# A helical minibinder against a Sulfurimonas transglycosylase SLT domain protein

A tryptophan on a loop of the target is the most distinctive residue of this site, offering both a broad aromatic face and hydrogen-bonding groups. Nearby lie hydrophobic side chains and a helix bearing aspartate, lysine and arginine. The target is a transglycosylase SLT domain-containing protein from an unclassified Sulfurimonas, possibly represented here by a single domain.

Target sequence: MYYGLISQNDIYKAVDRVVECLGGGAAAKMLLLETSAAETDMGDAHDLTWNTGIGLMQFDKIGFDDVKIRTSQAKKQKVKECFGVDIDKVIHTDLRWSPLLSVIFARLKYLLVPNAIPNTIGGRAEYWKRWYNSSLGKGTPEHYLAMAQKNNLIA

Starting design, an 81-residue minibinder: MSKEKKEYKKQLDDAIWKLLLKVWKLNMILSVLEKLSEEFKKKGNEKAVKEIEEEMKEVKEEIKELSEVIKILEDEESKIQ

Predicted structure:
């Protein structure tokens, strides 16, 4: 396991607590778990280069800075209340060693998307590609689905 | 699930969470120590490198200990139906 993980269960625990704090229900939980599968095989994939992203959720610097700039003060305060984390003091490389910070930032990134999280995994695969991986990223909705299936996330 | 089992499962979940938070903080400390060691290696200060490596060893042992406790608690949590 990479990124400071003991096991895949660390991801489930972090996702549960982050969604409890920041909302989004079951759809947000599934999206975050599925994103971790697509980006890092739920922490089993080695980080191949410093330019491709950092940590469990593969945050690049642009995305990291965007979250810090655009996340409301109310949401930053909520994160501080739930976790004792000051988003403004987090540095990009902290995400390499903290699954919690990686999941917090991924949830906050998705909270900047105006569109609702789809209730189907197929819809979430397209949602991830459009809003997280983007048209410039190398992932595909098919990759997202395959990694979710590999990691037993499809019920 | 009975009320007693649900409360026990929550207690296990909370304990695991607190230990995970500690492990993740220790990961951050280890990262800082590794960076410090590299800086002193570049300066040729072998005494400081050795002292930092001893601290890193202690942090790694604590992470290992906590990880073993977490696995025991996770196994106990998995038995609750």
């Amino acid at each position: 396991m990479y990124y400071g993980l003991i096991s895949q269960n660390d991801i489930y625990k972090a996702v549960d607590r982050v969604v409890e704090c920041l909302g989004g229900g079951a759809a947000a939980k599934m999206l975050l778990l599925e994103t971790s599968a697509a980006e890092t095989d739920m922490g089993d994939a080695h980080d191949l280069t410093w330019n491709t992203g950092i940590g469990l959720m593969q945050f690049d610097k642009i995305g990291f800075d965007d979250v810090k700039i655009r996340t409301s003060q109310a949401k930053k305060q909520k994160v501080k209340e739930c976790f004792g984390v000051d988003i403004d003091k987090v540095i990009h490389t902290d995400l390499r060693w903290s699954p919690l910070l990686s999941v917090i930032f991924a949830r906050l990134k998705y909270l900047l998307v105006p569109n609702a999280i789809p209730n189907t995994i197929g819809g979430r695969a397209e949602y991830w590609k459009r809003w997280y991986n983007s048209s410039l990223g190398k992932g595909t909705p098919e990759h997202y689905l395959a990694m979710a299936q590999k990691n037993n996330l499809i019920a | 699930m009975s009320k007693e089992k649900k409360e026990y499962k929550k207690q296990l979940d909370d304990a695991i969470w607190k230990l995970l938070l500690k492990v993740w903080k220790l990961n951050m400390i280890l990262s800082v120590l590794e960076k410090l060691s590299e800086e002193f290696k570049k300066k040729g200060n072998e005494k400081a490198v050795k002292e930092i490596e001893e601290e890193m060893k202690e942090v790694k042992e604590e992470i290992k200990e906590l990880s073993e406790v977490i696995k025991i608690l996770e196994d106990e949590e998995s038995k609750i139906q």

All structures and effects on binding are computed estimates, and none is a measurement.

The binder initially lays its first helix across the site, from the target's Lys13 and Arg17 to its Trp97, while the second helix meets the target's Ile6, Asn9 and Lys13. Each candidate carries substitutions in the binder and is compared with the current lead, at first the starting design.

## D14E/L20I/S31K

The predicted affinity of D14E/L20I/S31K is compromised, so the starting design remains the lead. On the first helix, Glu14 preserves the salt bridge to the target's Arg17, and Ile20 touches the target's Asp10 as well as Lys13. Lys31 rests against the target's Trp97 without the serine's hydrogen bond. Contacts with the target's Ile6, Phe83 and Asp94 disappear elsewhere, and no single substitution can be blamed.

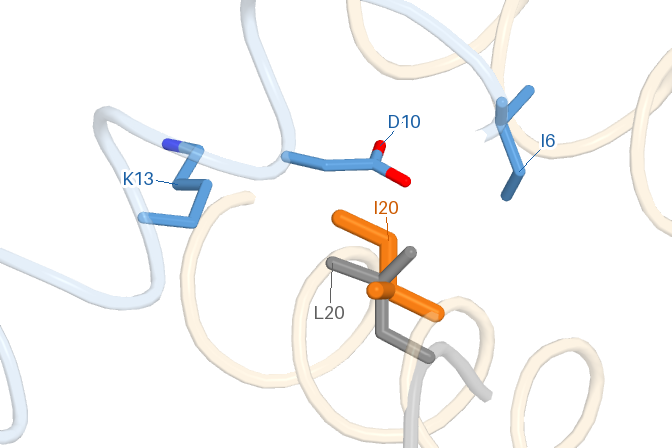
L20I beside the target's Ile6, Asp10 and Lys13, with the old side chain gray, the new one orange and target residues blue. Throughout, dashed lines are the polar contacts of just the one model drawn; a bond that most other predictions lack is treated as absent in the text.

## N27V/E77L

N27V/E77L is predicted to yield a much looser binder and is set aside. Asn27, on the first helix, hydrogen-bonds to the target's backbone at Gly4 and Trp97, which valine can only lean against. On the second helix, Leu77 gives up the glutamate's salt bridge to the target's Lys13. Both changes leave polar groups facing hydrocarbon, a plausible source of the loss.

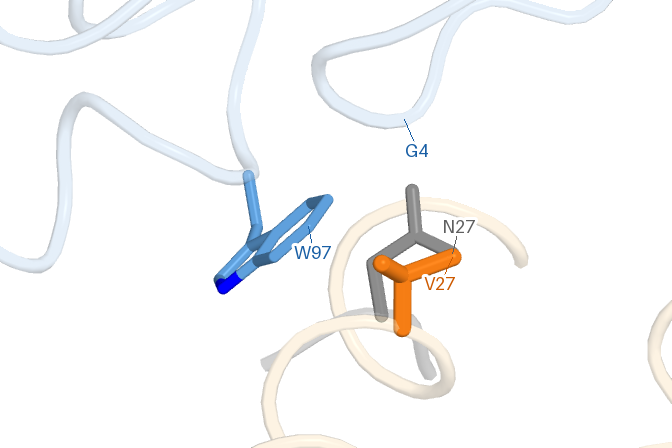
N27V with the target's Gly4 and Trp97.

## I16A/S67D/E74A

With I16A/S67D/E74A, the modelled interaction is severely undermined, and the lead stands. Position 16, on the first helix, only grazes the target's Lys13 before and after. On the second helix, Asp67 brings a charge against the target's hydrophobic Ile6, while Ala74 loses the glutamate's hydrogen bond and packing with the target's Asn9. Escaping the like charge of the target's Asp10 apparently cannot compensate.

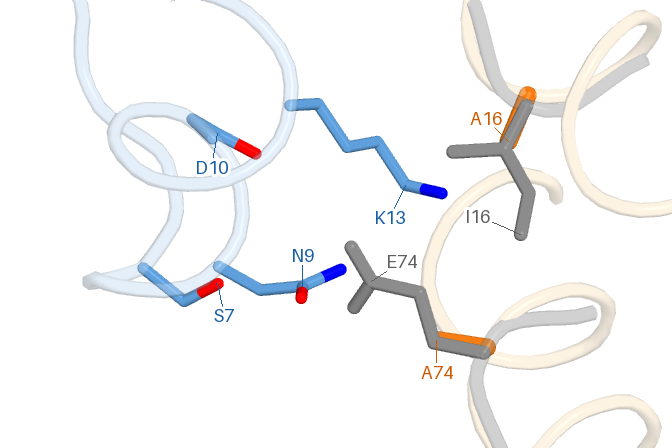
E74A and I16A near the target's Ser7, Asn9, Asp10 and Lys13.

## V23F/M28Y/E77A

V23F/M28Y/E77A is a major predicted setback for binding and is dropped. The larger Phe23 and Tyr28, both on the first helix, keep their predecessors' target partners, Ile6 and Asp94 respectively. Ala77 cannot pair with the target's Lys13, and the binder's Asp13 also loses its salt bridge to the target's Arg17. Lost charge pairing may explain the result, although the added bulk could contribute.

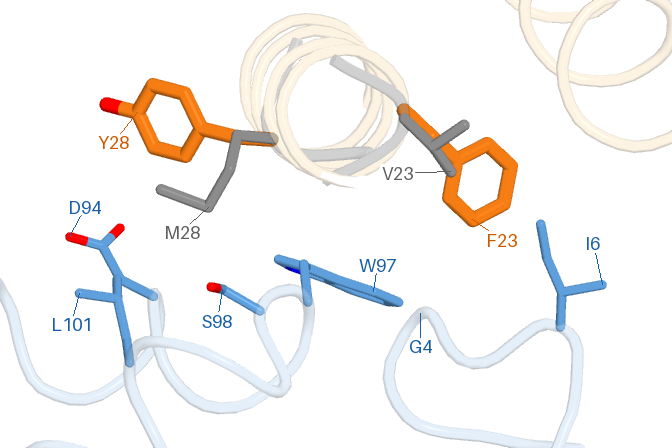
M28Y and V23F among the target's Ile6, Asp94, Trp97 and Leu101.

## W17V/E77D

According to the model, W17V/E77D likely diminishes binding greatly, and it is discarded. The binder's Trp17 spans the target's Lys13, Ala14, Arg17, Phe83 and Leu100, a surface valine is presumably too small to cover. Asp77 keeps the glutamate's charge but shortens its reach. The candidate cannot be placed reliably on the target, so its contacts are unknown.

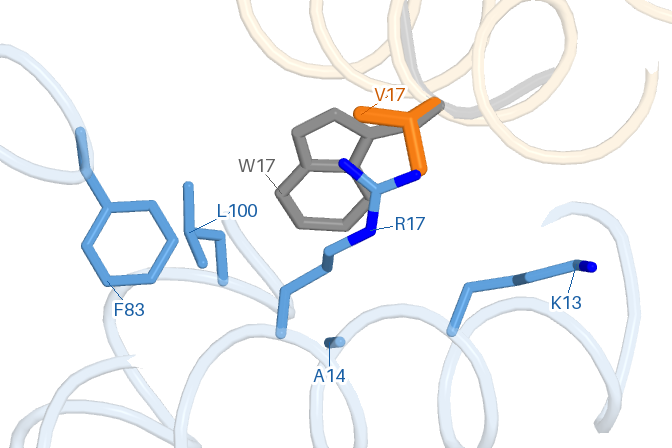
W17V, laid onto the earlier design's pose, with the target's Lys13, Arg17, Phe83 and Leu100.

## S31A/V32R

When S31A/V32R enters the binder, predicted affinity rises, and this candidate becomes the current lead. Ala31 still touches the target's Trp97, showing that the serine's hydrogen bond can be spared here. Val32 had no lasting partner, whereas the long, cationic Arg32 reaches from the first helix to the target's Asp94. That salt bridge may help, as may new contacts of the binder's Trp24 and Met28 with the target's Ser98.

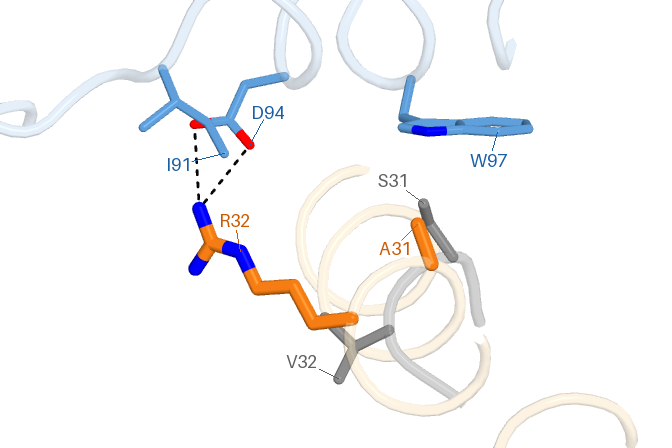
S31A and V32R beside the target's Ile91, Asp94 and Trp97.

## I16K/E74R

For I16K/E74R, computed affinity is badly compromised, and the lead is unchanged. Arg74 keeps the hydrogen bond that Glu74 now makes to the target's Ser7 and forms a salt bridge with the target's Asp10. However, Lys16 abandons the isoleucine's contact with the target's Lys13, and the binder's Glu77 loses its salt bridge there. Added positive charge so near that lysine may cost more than the new pairing returns.

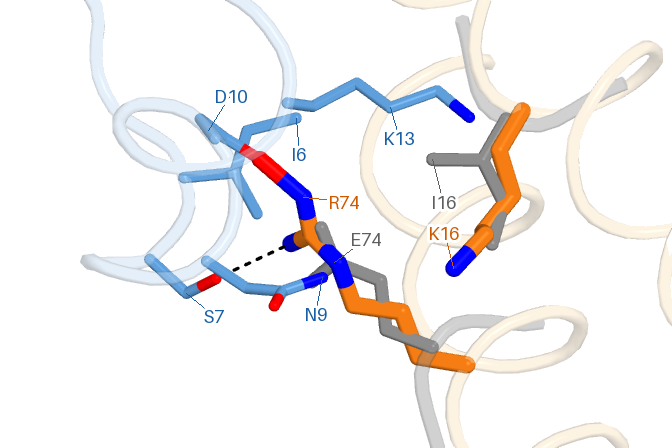
E74R and I16K with the target's Ser7, Asn9, Asp10 and Lys13.

## I16Y/L20V

I16Y/L20V yields a looser binder in the model and is not retained. Tyr16 maintains contact with the target's Lys13 and adds a hydrogen bond to its Asp10. The shorter Val20 only brushes that aspartate, against which leucine rested, and the binder's Trp17 leaves the target's Phe83. Poorer packing may outweigh the new bond.

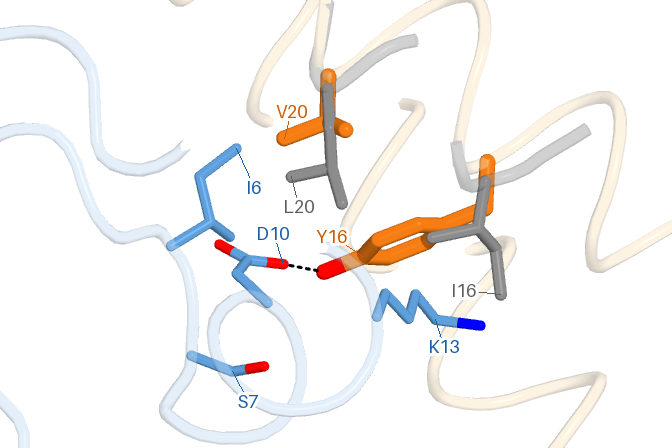
I16Y and L20V near the target's Ile6, Asp10 and Lys13.

## L20R/E74Q

Owing to L20R/E74Q, the predicted interaction is greatly weakened, so the lead stays. Arg20 forms a salt bridge with the target's Asp10 and touches its Ile6, while Gln74 loses the hydrogen bond to the target's Ser7. Neighbouring binder residues give up contacts with the target's Lys13, Arg17 and Phe83, suggesting that the new pairing comes at the expense of the surrounding fit.

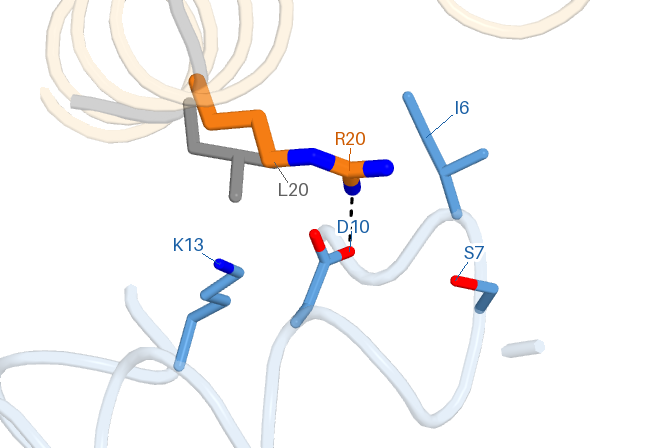
L20R among the target's Ile6, Ser7, Asp10 and Lys13.

## D13Y/E74R

Introduced into the lead, D13Y/E74R is a large setback for modelled binding and goes no further. The binder's Asp13, on the first helix, pairs with both Lys13 and Arg17 of the target, whereas neutral tyrosine merely lies against the lysine. Arg74 again bridges to the target's Asp10. Removing acids and adding a base probably suits this largely cationic patch poorly.

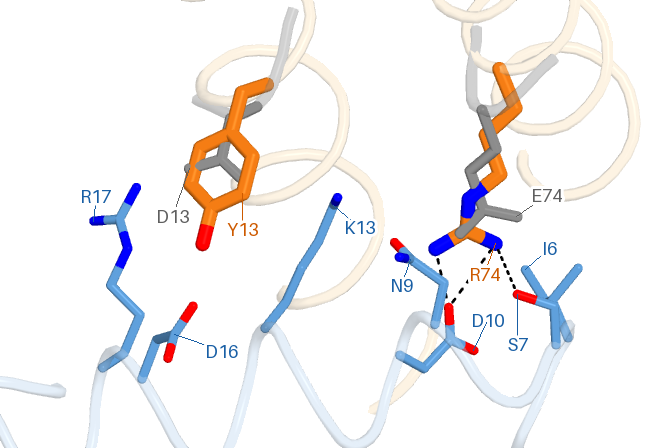
E74R and D13Y facing the target's Asp10, Lys13 and Arg17.

## W17F/E74Y

The model indicates that W17F/E74Y likely enhances binding, and it becomes the current lead. Phe17 holds the target's Lys13, Arg17 and Phe83 while releasing Ala14 and Leu100, so a smaller aromatic appears sufficient. Tyr74 lays its ring against the target's Asn9 and Lys13 and hydrogen-bonds to the side chain and backbone of the target's Asp10. Tyrosine plausibly suits this spot by engaging the aspartate without carrying a charge, though its share of the gain is not isolated.

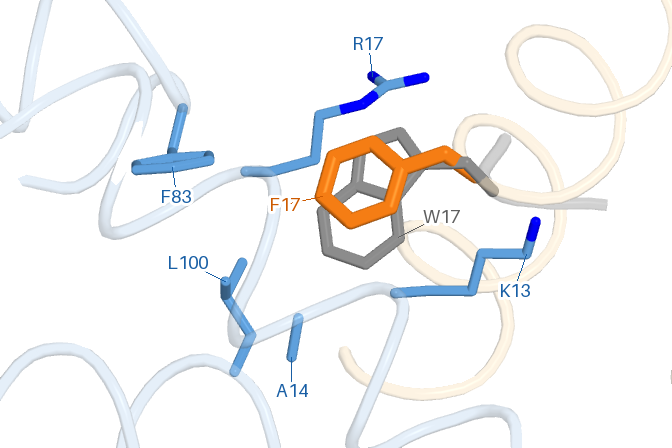
W17F with the target's Lys13, Ala14, Arg17, Phe83 and Leu100.

## L20F/W24N/A31M

With L20F/W24N/A31M in the binder, predicted affinity roughly holds, and the lead is kept. Asn24, midway along the first helix, trades the tryptophan's broad packing for hydrogen bonds to the target's Ser98 and Leu100 backbone. Phe20 leaves the target's Lys13 but reaches Ala14 and Leu100, perhaps filling vacated space. Met31 extends beyond the target's Trp97 to Thr93 and Arg96. Gains and losses seem to balance.

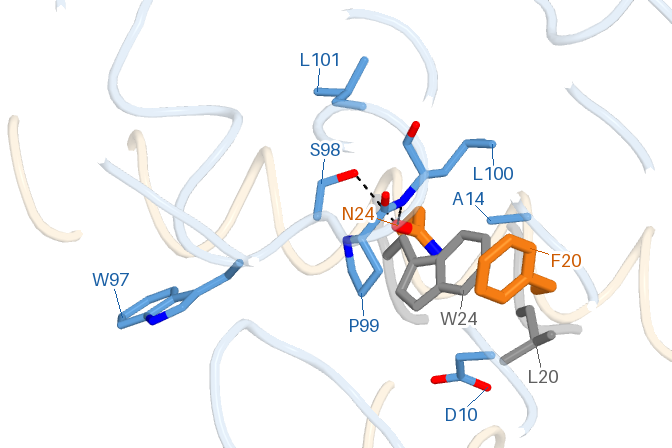
W24N and L20F near the target's Asp10, Ala14, Ser98 and Leu100.

## L20V/V23L/A31V

Predicted affinity for L20V/V23L/A31V is sharply compromised, and the candidate is dropped. Val20 loses the leucine's hold on the target's Lys13 and scarcely reaches Asp10. Leu23 keeps the target's Ile6, and Val31 adds the target's Thr93 to Trp97. The binder's Met28 also leaves the target's Ser98 and Leu101. Valine again looks too short for position 20, but these contacts do not clearly explain so large a loss.

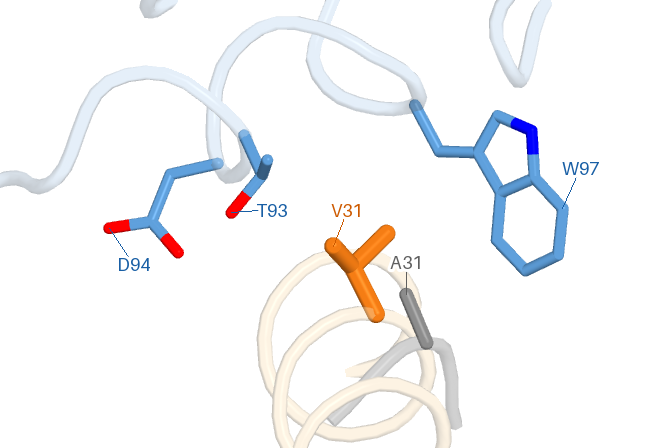
A31V beside the target's Thr93, Asp94 and Trp97.

## D14P/I70L

Applied to the lead, D14P/I70L is expected to yield a looser binder and is not adopted. Pro14 removes the aspartate's salt bridge to the target's Arg17 and may strain the first helix, since proline lacks a backbone amide hydrogen. Leu70, on the second helix, touches the target's Ile6 as isoleucine did, making proline the likelier cause.

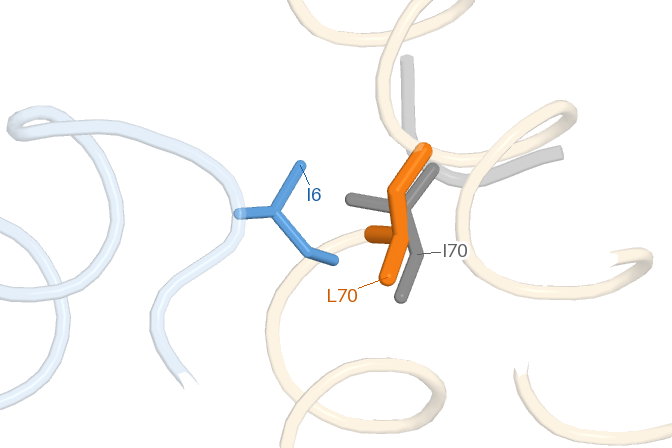
I70L against the target's Ile6.

## K71S/Y74F

Through K71S/Y74F, the computed interaction is undermined, leaving the lead in place. Phe74 retains the ring contacts with the target's Asn9 and Lys13 but has no hydroxyl to bond with its Asp10. One turn away, Ser71 is too short to cover the target's Ile6 as the lysine's aliphatic stem did. The hydroxyl probably matters, although either loss could be responsible.

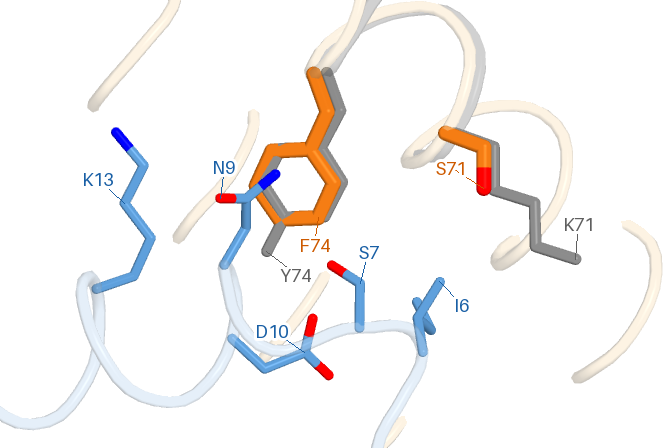
Y74F and K71S with the target's Ile6, Asn9, Asp10 and Lys13.

## A31M/R32Y

A31M/R32Y is an essentially neutral change for predicted binding, so the lead continues. Met31 touches the target's Trp97 as alanine did, while Tyr32 forfeits the arginine's contact with the target's Ile91 and its salt bridge to Asp94. Either that bridge matters less than it first appeared to, or methionine offsets its loss.

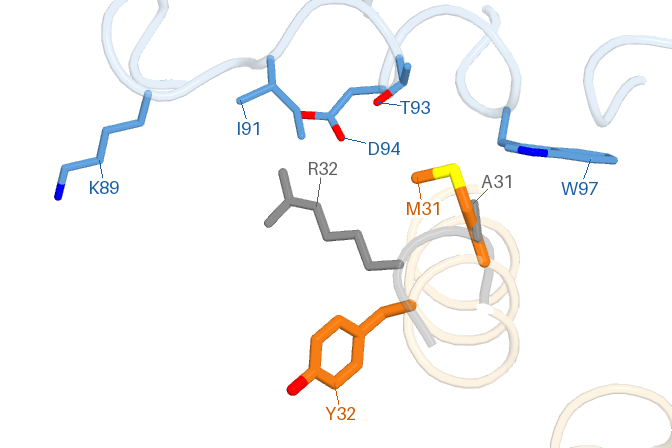
A31M and R32Y near the target's Ile91, Asp94 and Trp97.

## W24M/N27S/I80V

By the model's account, W24M/N27S/I80V likely enhances binding, and it becomes the current lead. Flexible Met24 exchanges the tryptophan's contacts with the target's Asp10, Ser98 and Pro99 for Val85 and Leu101, while keeping Leu100. Ser27 loses the bond to the target's Gly4 but retains the one to its Trp97 backbone. Position 80, in a loop, stays clear of the target.

The binder's Leu21, Lys25 and Leu30 also gain contacts with the target's Phe83, Gly84 backbone and Trp97, respectively. The smaller side chains may let the first helix settle onto this largely hydrophobic surface, though their contributions cannot be separated.

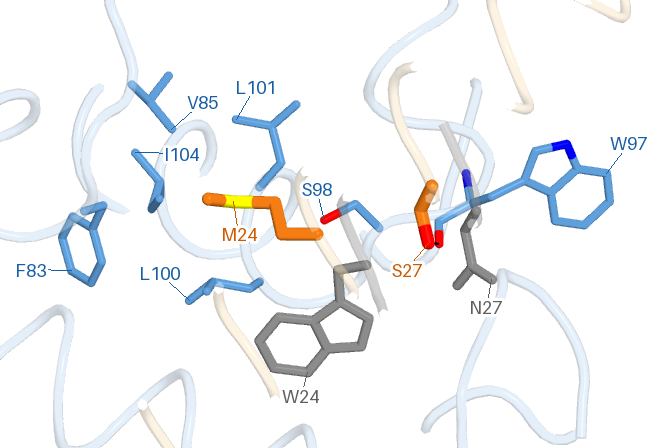
W24M and N27S among the target's Val85, Trp97, Ser98, Leu100 and Leu101.

## The resulting design and the target's preferences

The best design overall carries W17F/W24M/N27S/S31A/V32R/E74Y/I80V. It is predicted to bind far better than the starting design, with a confidently modelled interface.

Final sequence: MSKEKKEYKKQLDDAIFKLLLKVMKLSMILARLEKLSEEFKKKGNEKAVKEIEEEMKEVKEEIKELSEVIKILYDEESKVQ

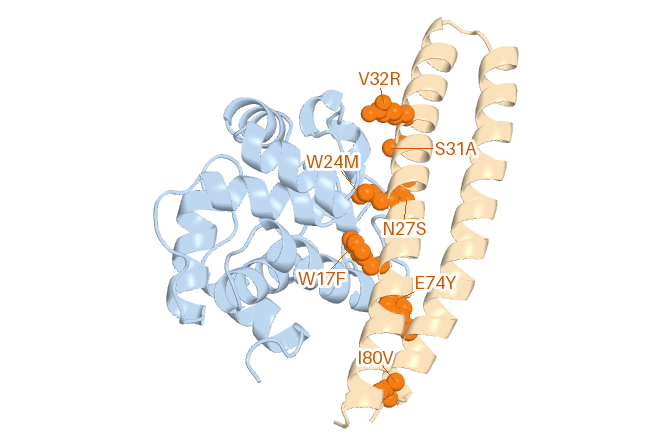
The whole final complex, with the target pale blue, the binder pale orange and side chains that differ from the start as orange spheres.

Because substitutions come in groups, preferences at individual positions remain inferences. Around the target's Lys13 and Arg17, the predictions favor acids at binder positions 13, 14 and 77, specifically glutamate at 77, along with isoleucine at 16 and an aromatic ring at 17. Position 20 suits leucine, with phenylalanine tolerated alongside Asn24. The target's Asp10 appears best met by tyrosine at binder position 74.

Farther along, the predictions favor methionine at binder position 24 against the target's Val85, Leu100 and Leu101, and a small hydrogen-bonding residue at 27 for the target's Trp97 backbone. Binder position 31 accepts alanine or methionine, and arginine at 32 is compatible but apparently optional. Binder positions 67, 70 and 71 cover the target's Ile6.

The predictions disfavor added positive charge at binder positions 16, 20 and 74, even when it pairs with the target's Asp10. They also argue against valine at 17, 20 or 27, proline at 14, and removing the acids that face the target's Lys13 and Arg17.